A minibinder on the helical face of a viral portal protein

The surface covered by the binder was largely helical, with aromatic and methionine side chains lying among charged ones. It belonged to the portal protein of a prokaryotic dsDNA virus, and a 65-residue minibinder met it with two helices and the loop between them. Nothing here was measured: all structures and binding effects were computational predictions.

The target sequence: MGFDLSGLNPKMNVKLDDTSVYGMIESIQDWKQRWEMQDQLSKEDRTKYWEQMDKYHDDNPGIYFRNNVWWWRPLWEFVCEHCDDILTEKEMTSGSYNDGRKINEKKSIDIADRLMDLIEDGTVDRYSKDYEKQRAKMEKSDDKDVKFMASYPFSKDNVERFALFCKESGGFTIC

The starting binder: REERIRRMLFRLALAYIDYYEALARGEPLPPSPPVDPSEFEGKTREEVKEIARARARELEAALLA

The predicted pose of the binder on its target:
């Protein structure tokens, strides 16, 4: 189970290599044709496709962001706690339910700038430290629901990755 | 603080809901709080949500104490 975020108008830092396996398929406008081409790939070319896609997204971080549910929900809680002047209640709720809501470009940039400030001023470091301390305490609980809640991770790295996505996405959907 | 606890409890409620929906659809079950699947037998989605909310209220009292 995961949360997939797509940039609405991502900044393109690196041009798609349309001679690569991934680039040739991605350049095709018709989604049915793209699917048929993908389905026909040899095992070797399928591996190249995924590697080239990953590289392209690494080079252009505004295109796509994904967390599984374990990483996403604590991340989104942090974002909602610190960006409640940017996000509406409906937007905050939509991020929890994965309902395809769009966050516009201005809000995306404002979130990115806020998160970068929180990284730089040490807030994320302090939050991460407190989060891990609370996880350790909850893991020792006799209450099974409390122990379960200890299973959700949080890291500064994930905040950094999300902030970069937000900065370059041109707005995004949460699906 | 108090808001942070409420967000965490909401996350717990969502985990119960995700589990119930996967069970009803015959999909691979996501990780969940320890539950006996028979406890959801014959329950509607709204009934499951209310069970999750009631549990969250109990935990809120314990965590804020």
């Amino acid at each position: 189970m995961g949360f997939d975020l797509s940039g609405l108008n991502p900044k393109m830092n690196v041009k798609l290599d349309d001679t690569s396996v991934y680039g040739m398929i991605e350049s095709i406008q018709d989604w049915k044709q793209r699917w048929e081409m993908q389905d026909q790939l040899s095992k070797e070319d399928r591996t190249k496709y995924w590697e080239q896609m990953d590289k392209y997204h690494d080079d252009n971080p505004g295109i796509y962001f994904r967390n599984n549910v374990w990483w996403w929900r604590p991340l989104w809680e942090f974002v909602c706690e610190h960006c409640d002047d940017i996000l509406t209640e409906k937007e905050m709720t939509s991020g929890s339910y994965n309902d395809g809501r769009k966050i516009n470009e201005k809000k995306s940039i404002d979130i990115a700038d806020r998160l970068m400030d929180l990284i730089e001023d040490g807030t994320v470091d302090r939050y991460s430290k407190d989060y891990e301390k609370q996880r350790a305490k909850m893991e020792k609980s006799d209450d099974k629901d409390v122990k379960f809640m200890a299973s959700y991770p949080f890291s500064k790295d994930n905040v950094e990755r999300f902030a970069l996505f937000c900065k370059e996405s041109g707005g995004f959907t949460i699906c | 603080r108090e808001e942070r606890i409420r967000r965490m409890l909401f996350r717990l409620a969502l985990a119960y809901i995700d589990y119930y929906e996967a069970l009803a659809r015959g999909e691979p079950l996501p990780p969940s709080p320890p539950v006996d699947p028979s406890e959801f037998e014959g329950k509607t989605r709204e009934e499951v949500k209310e069970i999750a909310r009631a549990r969250a209220r109990e935990l809120e009292a314990a965590l804020l104490a």

Each design put a pair of replacements into the current lead, the best binder up to that point, and was compared with it.

Binding to the target under p.Arg11Ile + p.Pro31Tyr was predicted to be greatly improved. On the binder's first helix, Arg11 had lain against target Arg73, Glu77 and Tyr152, forming a salt bridge with Glu77. Isoleucine gave up the bridge, kept those neighbors and added Pro74. In the loop, Pro31 had touched target Trp70, whereas tyrosine also reached Val69 and Phe148. Better nonpolar packing plausibly explained the gain, though neither replacement could claim it alone. This design became the current lead.

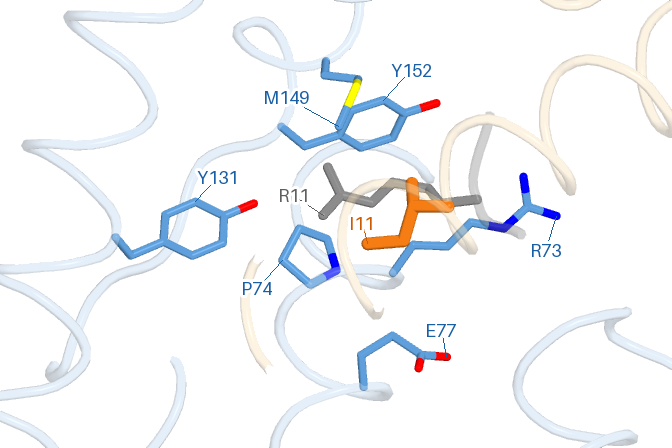
The p.Arg11Ile site, with the old side chain gray, the new one orange, and target residues including Arg73, Pro74, Glu77 and Tyr152 blue. In every panel, a dashed line is a polar contact in that particular model; the description keeps to bonds found in a majority of the models.

For the interaction with the target, p.Arg4Gln + p.Tyr16Met was predicted to be strongly unfavorable. On the first helix, Arg4 had rested on target Tyr127, Asp130 and Tyr131, and Tyr16 had hydrogen-bonded to target Asp145. The variant could not be placed reliably, perhaps because glutamine was shorter and uncharged and methionine had no hydroxyl to donate.

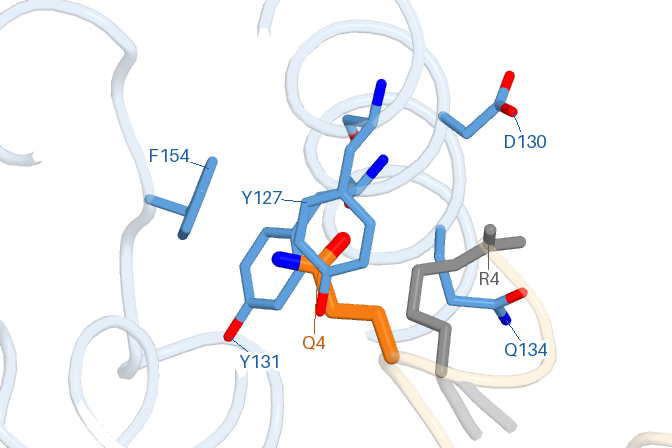
The p.Arg4Gln variant laid onto the earlier pose, near target Tyr127, Asp130 and Tyr131.

Computed against the current lead, p.Leu14Met + p.Ala15Pro came out strongly negative for binding. Binder Leu14 had fitted against target Arg73, Ser96 and Tyr97, and Ala15 against Phe148. No dependable pose emerged. Proline, lacking a backbone amide hydrogen, may have distorted the first helix, but methionine's share remained unknown.

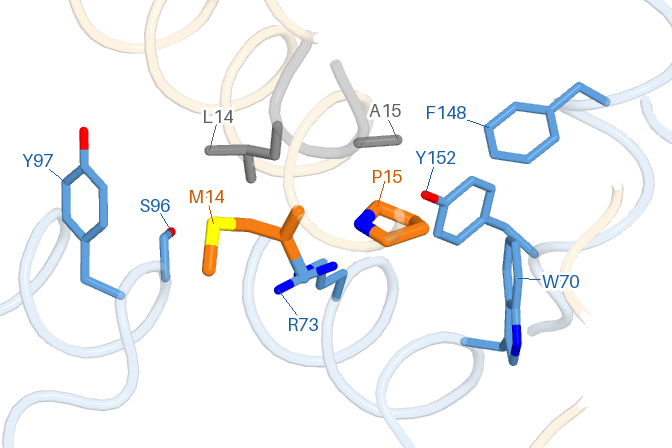
The p.Leu14Met + p.Ala15Pro sites with target Arg73, Ser96, Tyr97 and Phe148.

The predicted effect of p.Arg7Gln + p.Ile11Leu on binding was strongly negative. Arg7, a helical turn before Ile11, had lain along target Glu77 and Glu81 and formed a salt bridge with Glu77. The new binder's position was uncertain. Glutamine removed a charge suited to that acidic patch, while leucine branched differently from isoleucine and may have fitted less well beside target Pro74.

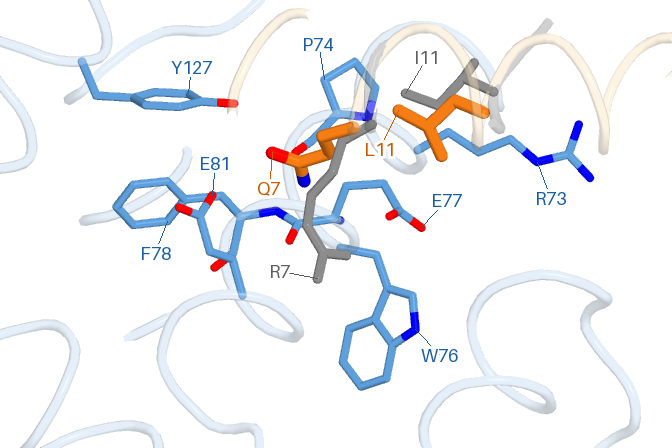
The p.Arg7Gln + p.Ile11Leu variant overlaid on the earlier pose, with target Arg73, Pro74, Glu77 and Glu81.

Binding under p.Ile11Gln + p.Arg45Gln was predicted to be severely impaired. Arg45, on the binder's second helix, had only grazed target Tyr97, while Ile11 had sat centrally. With no trustworthy pose to inspect, a polar amide beside target Pro74 and Tyr152 was the likelier suspect, although Arg45 could have supported the binder's own fold.

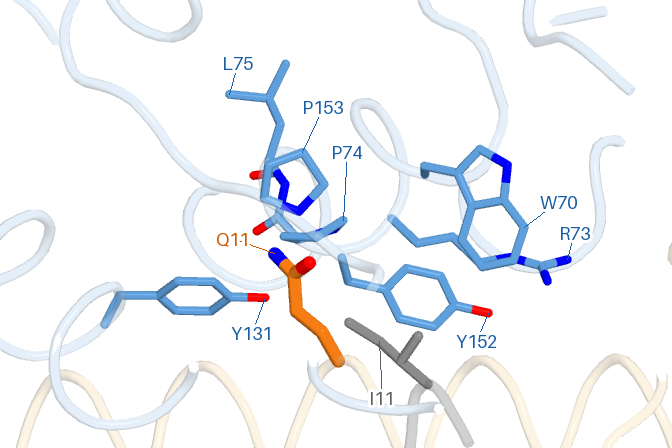
The p.Ile11Gln variant placed on the earlier pose, near target Arg73, Pro74 and Tyr152.

Toward this target, p.Ala15Ile + p.Asp18Ser was expected to be highly unfavorable. Binder Ala15 had faced target Phe148, and Asp18, farther along the first helix, had touched target Met1 and formed a salt bridge with Arg73. The modelled arrangement became unreliable. Isoleucine may have crowded the aromatic ring, and serine could not supply the negative charge.

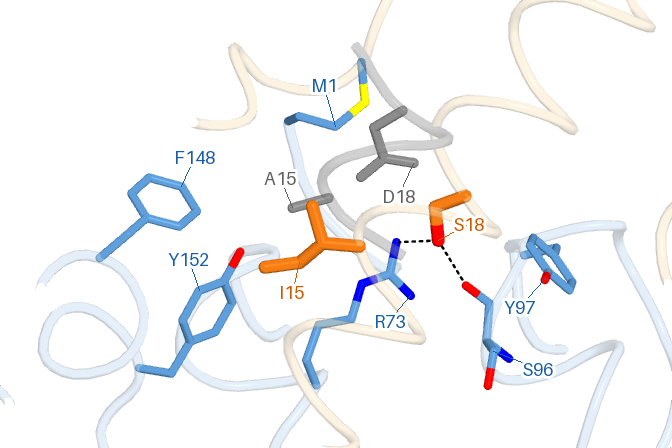
The p.Ala15Ile + p.Asp18Ser sites with target Met1, Arg73 and Phe148.

Relative to the current lead, p.Leu14Gln + p.Pro34His was computed to be much worse for binding. The binder shifted. Gln14 kept leucine's contact with target Arg73, lost Ser96 and Tyr97, and made a backbone hydrogen bond to Tyr152. In the loop, Pro34 had touched target Lys144, Asp145 and Phe148, with a backbone hydrogen bond to Lys144; histidine retained only packing against Lys144. New contacts elsewhere, including binder Ala15 with target Tyr152, apparently did not compensate.

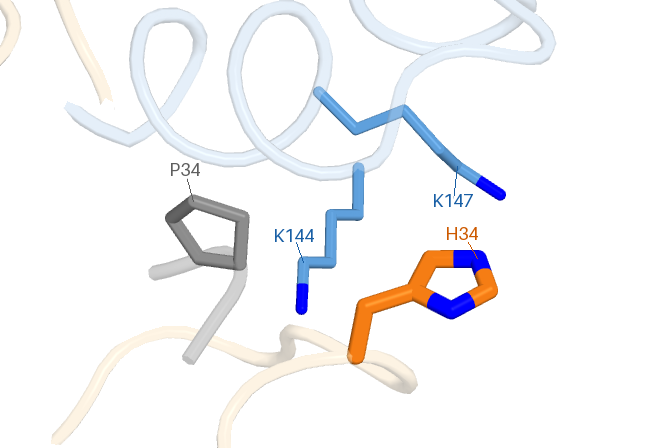
The p.Pro34His site with target Lys144 and Lys147, the old binder laid onto the new pose.

The modelled effect of p.Met8Tyr + p.Asp18Ala on binding was sharply negative. Met8, on the first helix, had nestled among target Tyr131, Gln134 and Met138. No convincing complex was obtained. A rigid ring may not have fitted where flexible methionine did, and alanine also removed the binder's salt bridge to target Arg73.

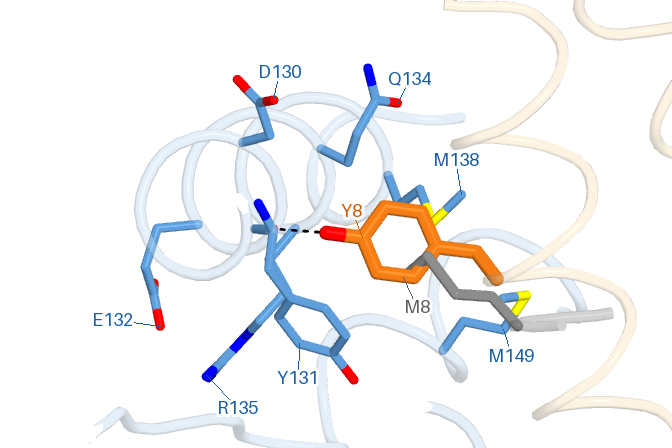
The p.Met8Tyr site among target residues including Tyr131, Gln134 and Met138.

Binding under p.Asp18Asn + p.Arg55Gln was predicted to be greatly weakened. Binder Asp18 had paired with target Arg73, and Arg55, on the second helix, with target Asp143 and Asp145. Both replacements stayed polar but lost their charge, and the pose was left unresolved. This suggested that neutral amides could not stand in for the salt bridges at one or both sites.

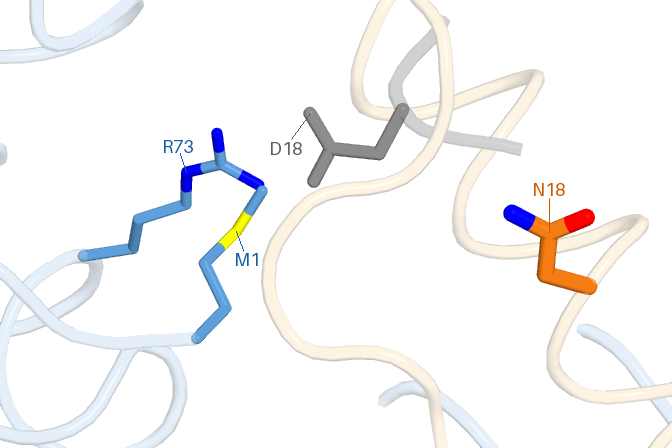
The p.Asp18Asn variant superimposed on the earlier pose, beside target Met1 and Arg73.

For association with the target, p.Arg4Tyr + p.Ile11Glu was computed to be very unfavorable. The binder found no settled placement. Tyrosine removed Arg4's positive charge near target Asp130, while glutamate put a negative charge where Ile11 had packed against target Pro74 and Glu77, plausibly repelling the latter.

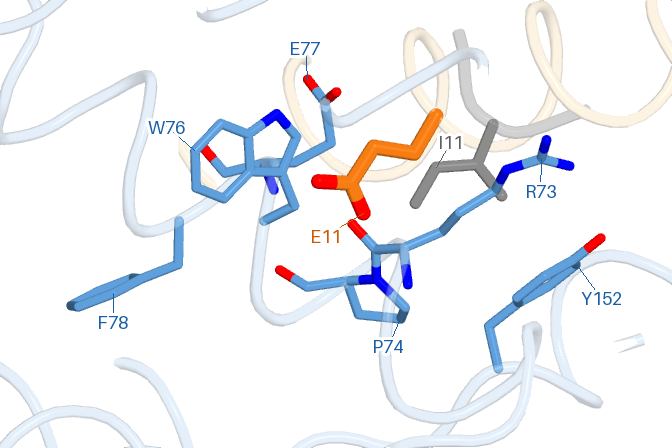
The p.Ile11Glu variant laid onto the earlier pose, near target Arg73, Pro74 and Glu77.

Computed against the current lead, p.Arg7Gln + p.Leu63Phe was strongly negative for binding. Leu63, near the end of the binder's second helix, had only brushed target Met138, Val146 and Met149. Again the pose was doubtful. Both designs carrying Gln7 had fared badly, which pointed toward the lost salt bridge with target Glu77, although the bulkier phenylalanine could also have interfered.

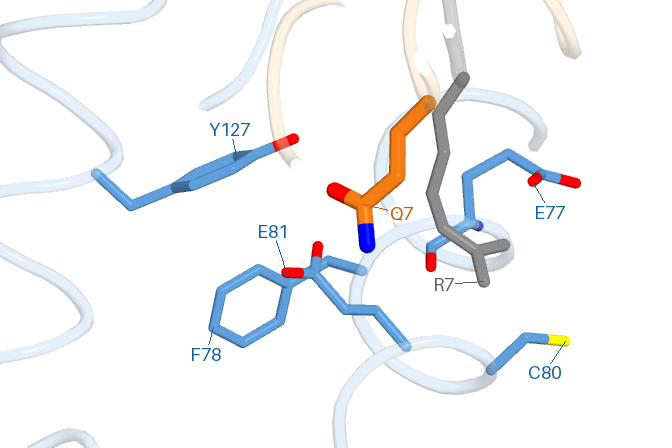
The p.Arg7Gln variant overlaid on the earlier pose, with target Glu77, Cys80 and Glu81.

The expected effect of p.Leu9Ile + p.Tyr16Leu on binding was heavily negative. On the first helix, Leu9 had touched target Met149 and Tyr16 had hydrogen-bonded to target Asp145. No reliable pose remained. Like methionine earlier, leucine could not make that bond, a possible common cause, though isoleucine's branching near the backbone may also have disturbed the helix.

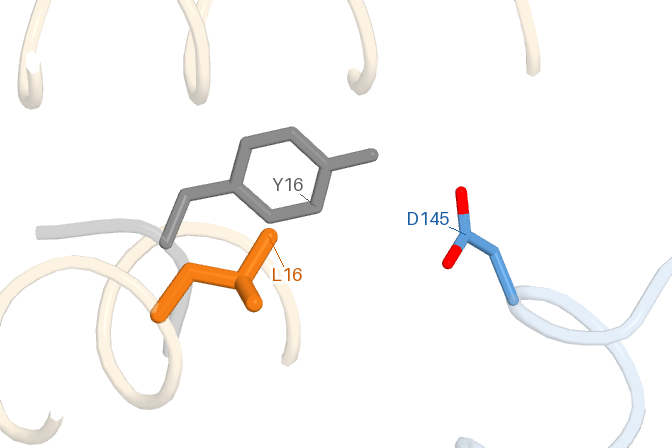
The p.Tyr16Leu site beside target Asp145.

Binding under p.Pro30Met + p.Ser32Asn was predicted to be improved. In the binder's loop, Pro30 had touched target Met1, whereas methionine made no lasting contact. Asn32 skimmed target Phe148 just as serine had, and binder Tyr31 lost its contact with that ring. These contacts did not explain the gain. The design became the current lead, keeping Ile11 and Tyr31.

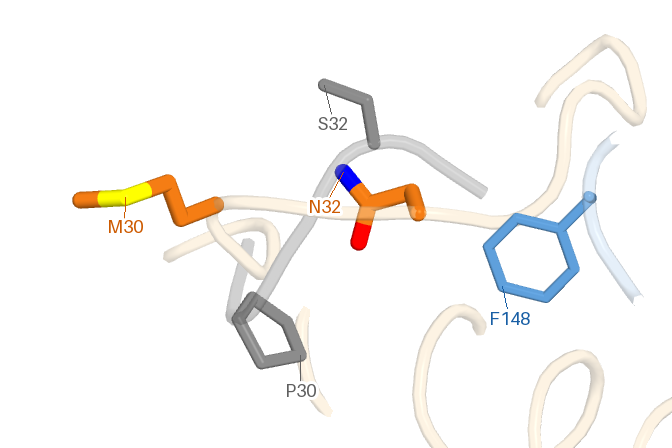
The p.Pro30Met + p.Ser32Asn sites with target Phe148, the old binder laid onto the new pose.

For the interaction with the target, p.Arg1Tyr + p.Pro33Tyr was predicted to be strongly unfavorable. Arg1, at the binder's tip, had made no persistent contact, while Pro33 in the loop had rested on target Phe148. The variant could not be positioned with confidence. Exchanging a compact, rigid proline for a large aromatic side chain may have upset the loop's fit.

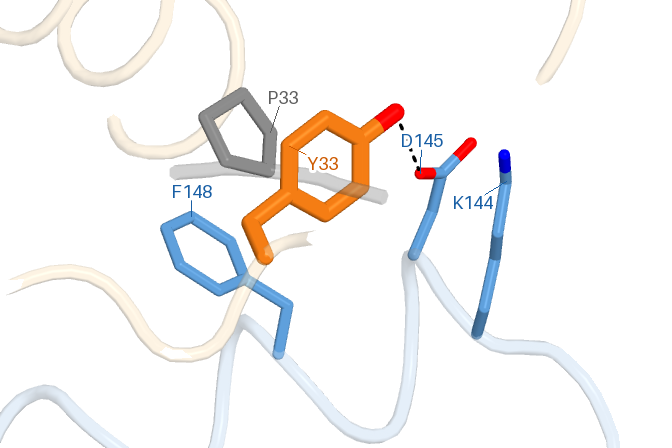
The p.Pro33Tyr site with target Lys144, Asp145 and Phe148.

Compared with the current lead, p.Leu12Tyr + p.Ala15Ser was computed to be far worse for binding. On the first helix, Tyr12 kept leucine's contacts with target Asp145, Phe148 and Met149 and added a hydrogen bond to Asp145. Ser15 still touched Phe148. Elsewhere, binder Arg4 and Arg7 gained salt bridges to target Asp130 and Glu81, while Arg4 lost Tyr131 and Ile5 lost Gln134. The contacts offered no clear explanation, although hydroxyls may have suited the nonpolar patch poorly.

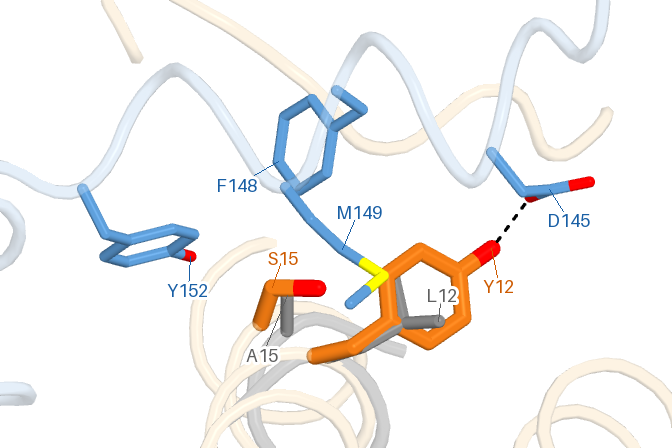
The p.Leu12Tyr + p.Ala15Ser sites with target Asp145, Phe148, Met149 and Tyr152.

The predicted effect of p.Ile11Arg + p.Tyr31Pro on binding was strongly negative. Restoring these starting residues removed Ile11 from beside target Pro74 and Tyr31 from target Trp70, and left no credible pose. This supported the value of the pair in the newer loop background too, without separating their contributions.

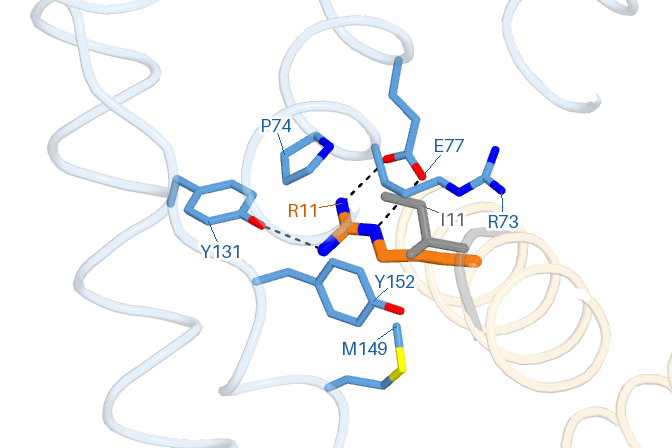
The p.Ile11Arg site with target Arg73, Pro74, Glu77 and Tyr152.

Binding under p.Asp18Tyr + p.Leu59Asp was predicted to be severely impaired. Binder Asp18 had paired with target Arg73, and Leu59, on the second helix, had packed against target Val146. The pose was again uncertain. Tyrosine gave up the salt bridge, and aspartate brought charge to a nonpolar contact; either could have been costly.

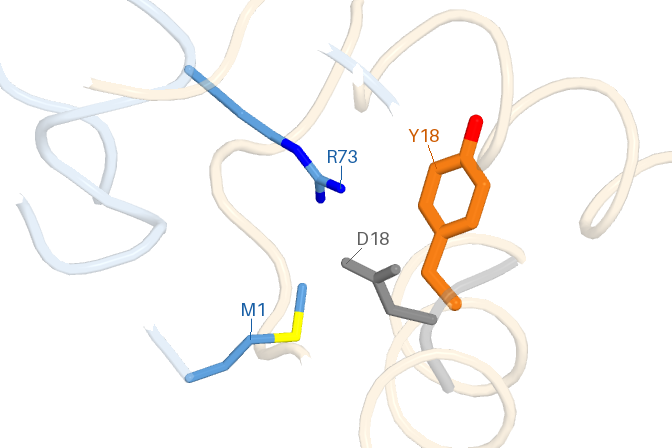
The p.Asp18Tyr variant placed on the earlier pose, beside target Met1 and Arg73.

The best design overall carried p.Arg11Ile + p.Pro30Met + p.Pro31Tyr + p.Ser32Asn. It was predicted to bind far better than the starting binder, with a confidently modelled interface.

Its sequence: REERIRRMLFILALAYIDYYEALARGEPLMYNPPVDPSEFEGKTREEVKEIARARARELEAALLA

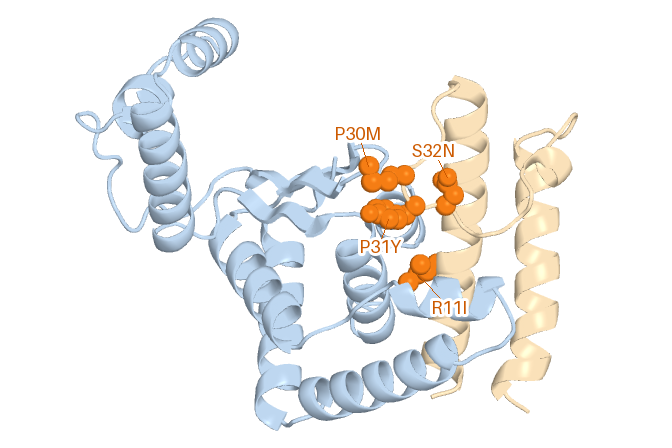
The whole final complex, with the target pale blue, the binder pale orange and side chains that differ from the start as orange spheres.

So what did this target want? Because replacements came in pairs, each single-position preference remained an inference. The predictions favored a first helix with a nonpolar contact face: flexible Met8 against target Tyr131 and Met138, Ile11 against Pro74 and Tyr152, Leu12 against Phe148 and Met149, Leu14 against Tyr97, and small Ala15 against Phe148. Around that face they favored complementary polar groups: binder Arg4 near target Asp130, Arg7 at Glu77, Asp18 at Arg73, Arg55 at Asp143 and Asp145, and the Tyr16 hydroxyl at Asp145.

Beyond the first helix, they favored aromatic Tyr31 on target Trp70, compact prolines at binder positions 33 and 34 near target Phe148, and nonpolar Leu59 on target Val146. Binder Met30 and Asn32 were favored together, for reasons the contacts left open. The predictions argued against neutralizing the salt bridges at binder positions 7, 18 and 55, putting polar side chains or proline into the nonpolar face, and enlarging positions 8, 15 or 33. Extra hydrogen bonds or salt bridges did not by themselves make a better predicted binder.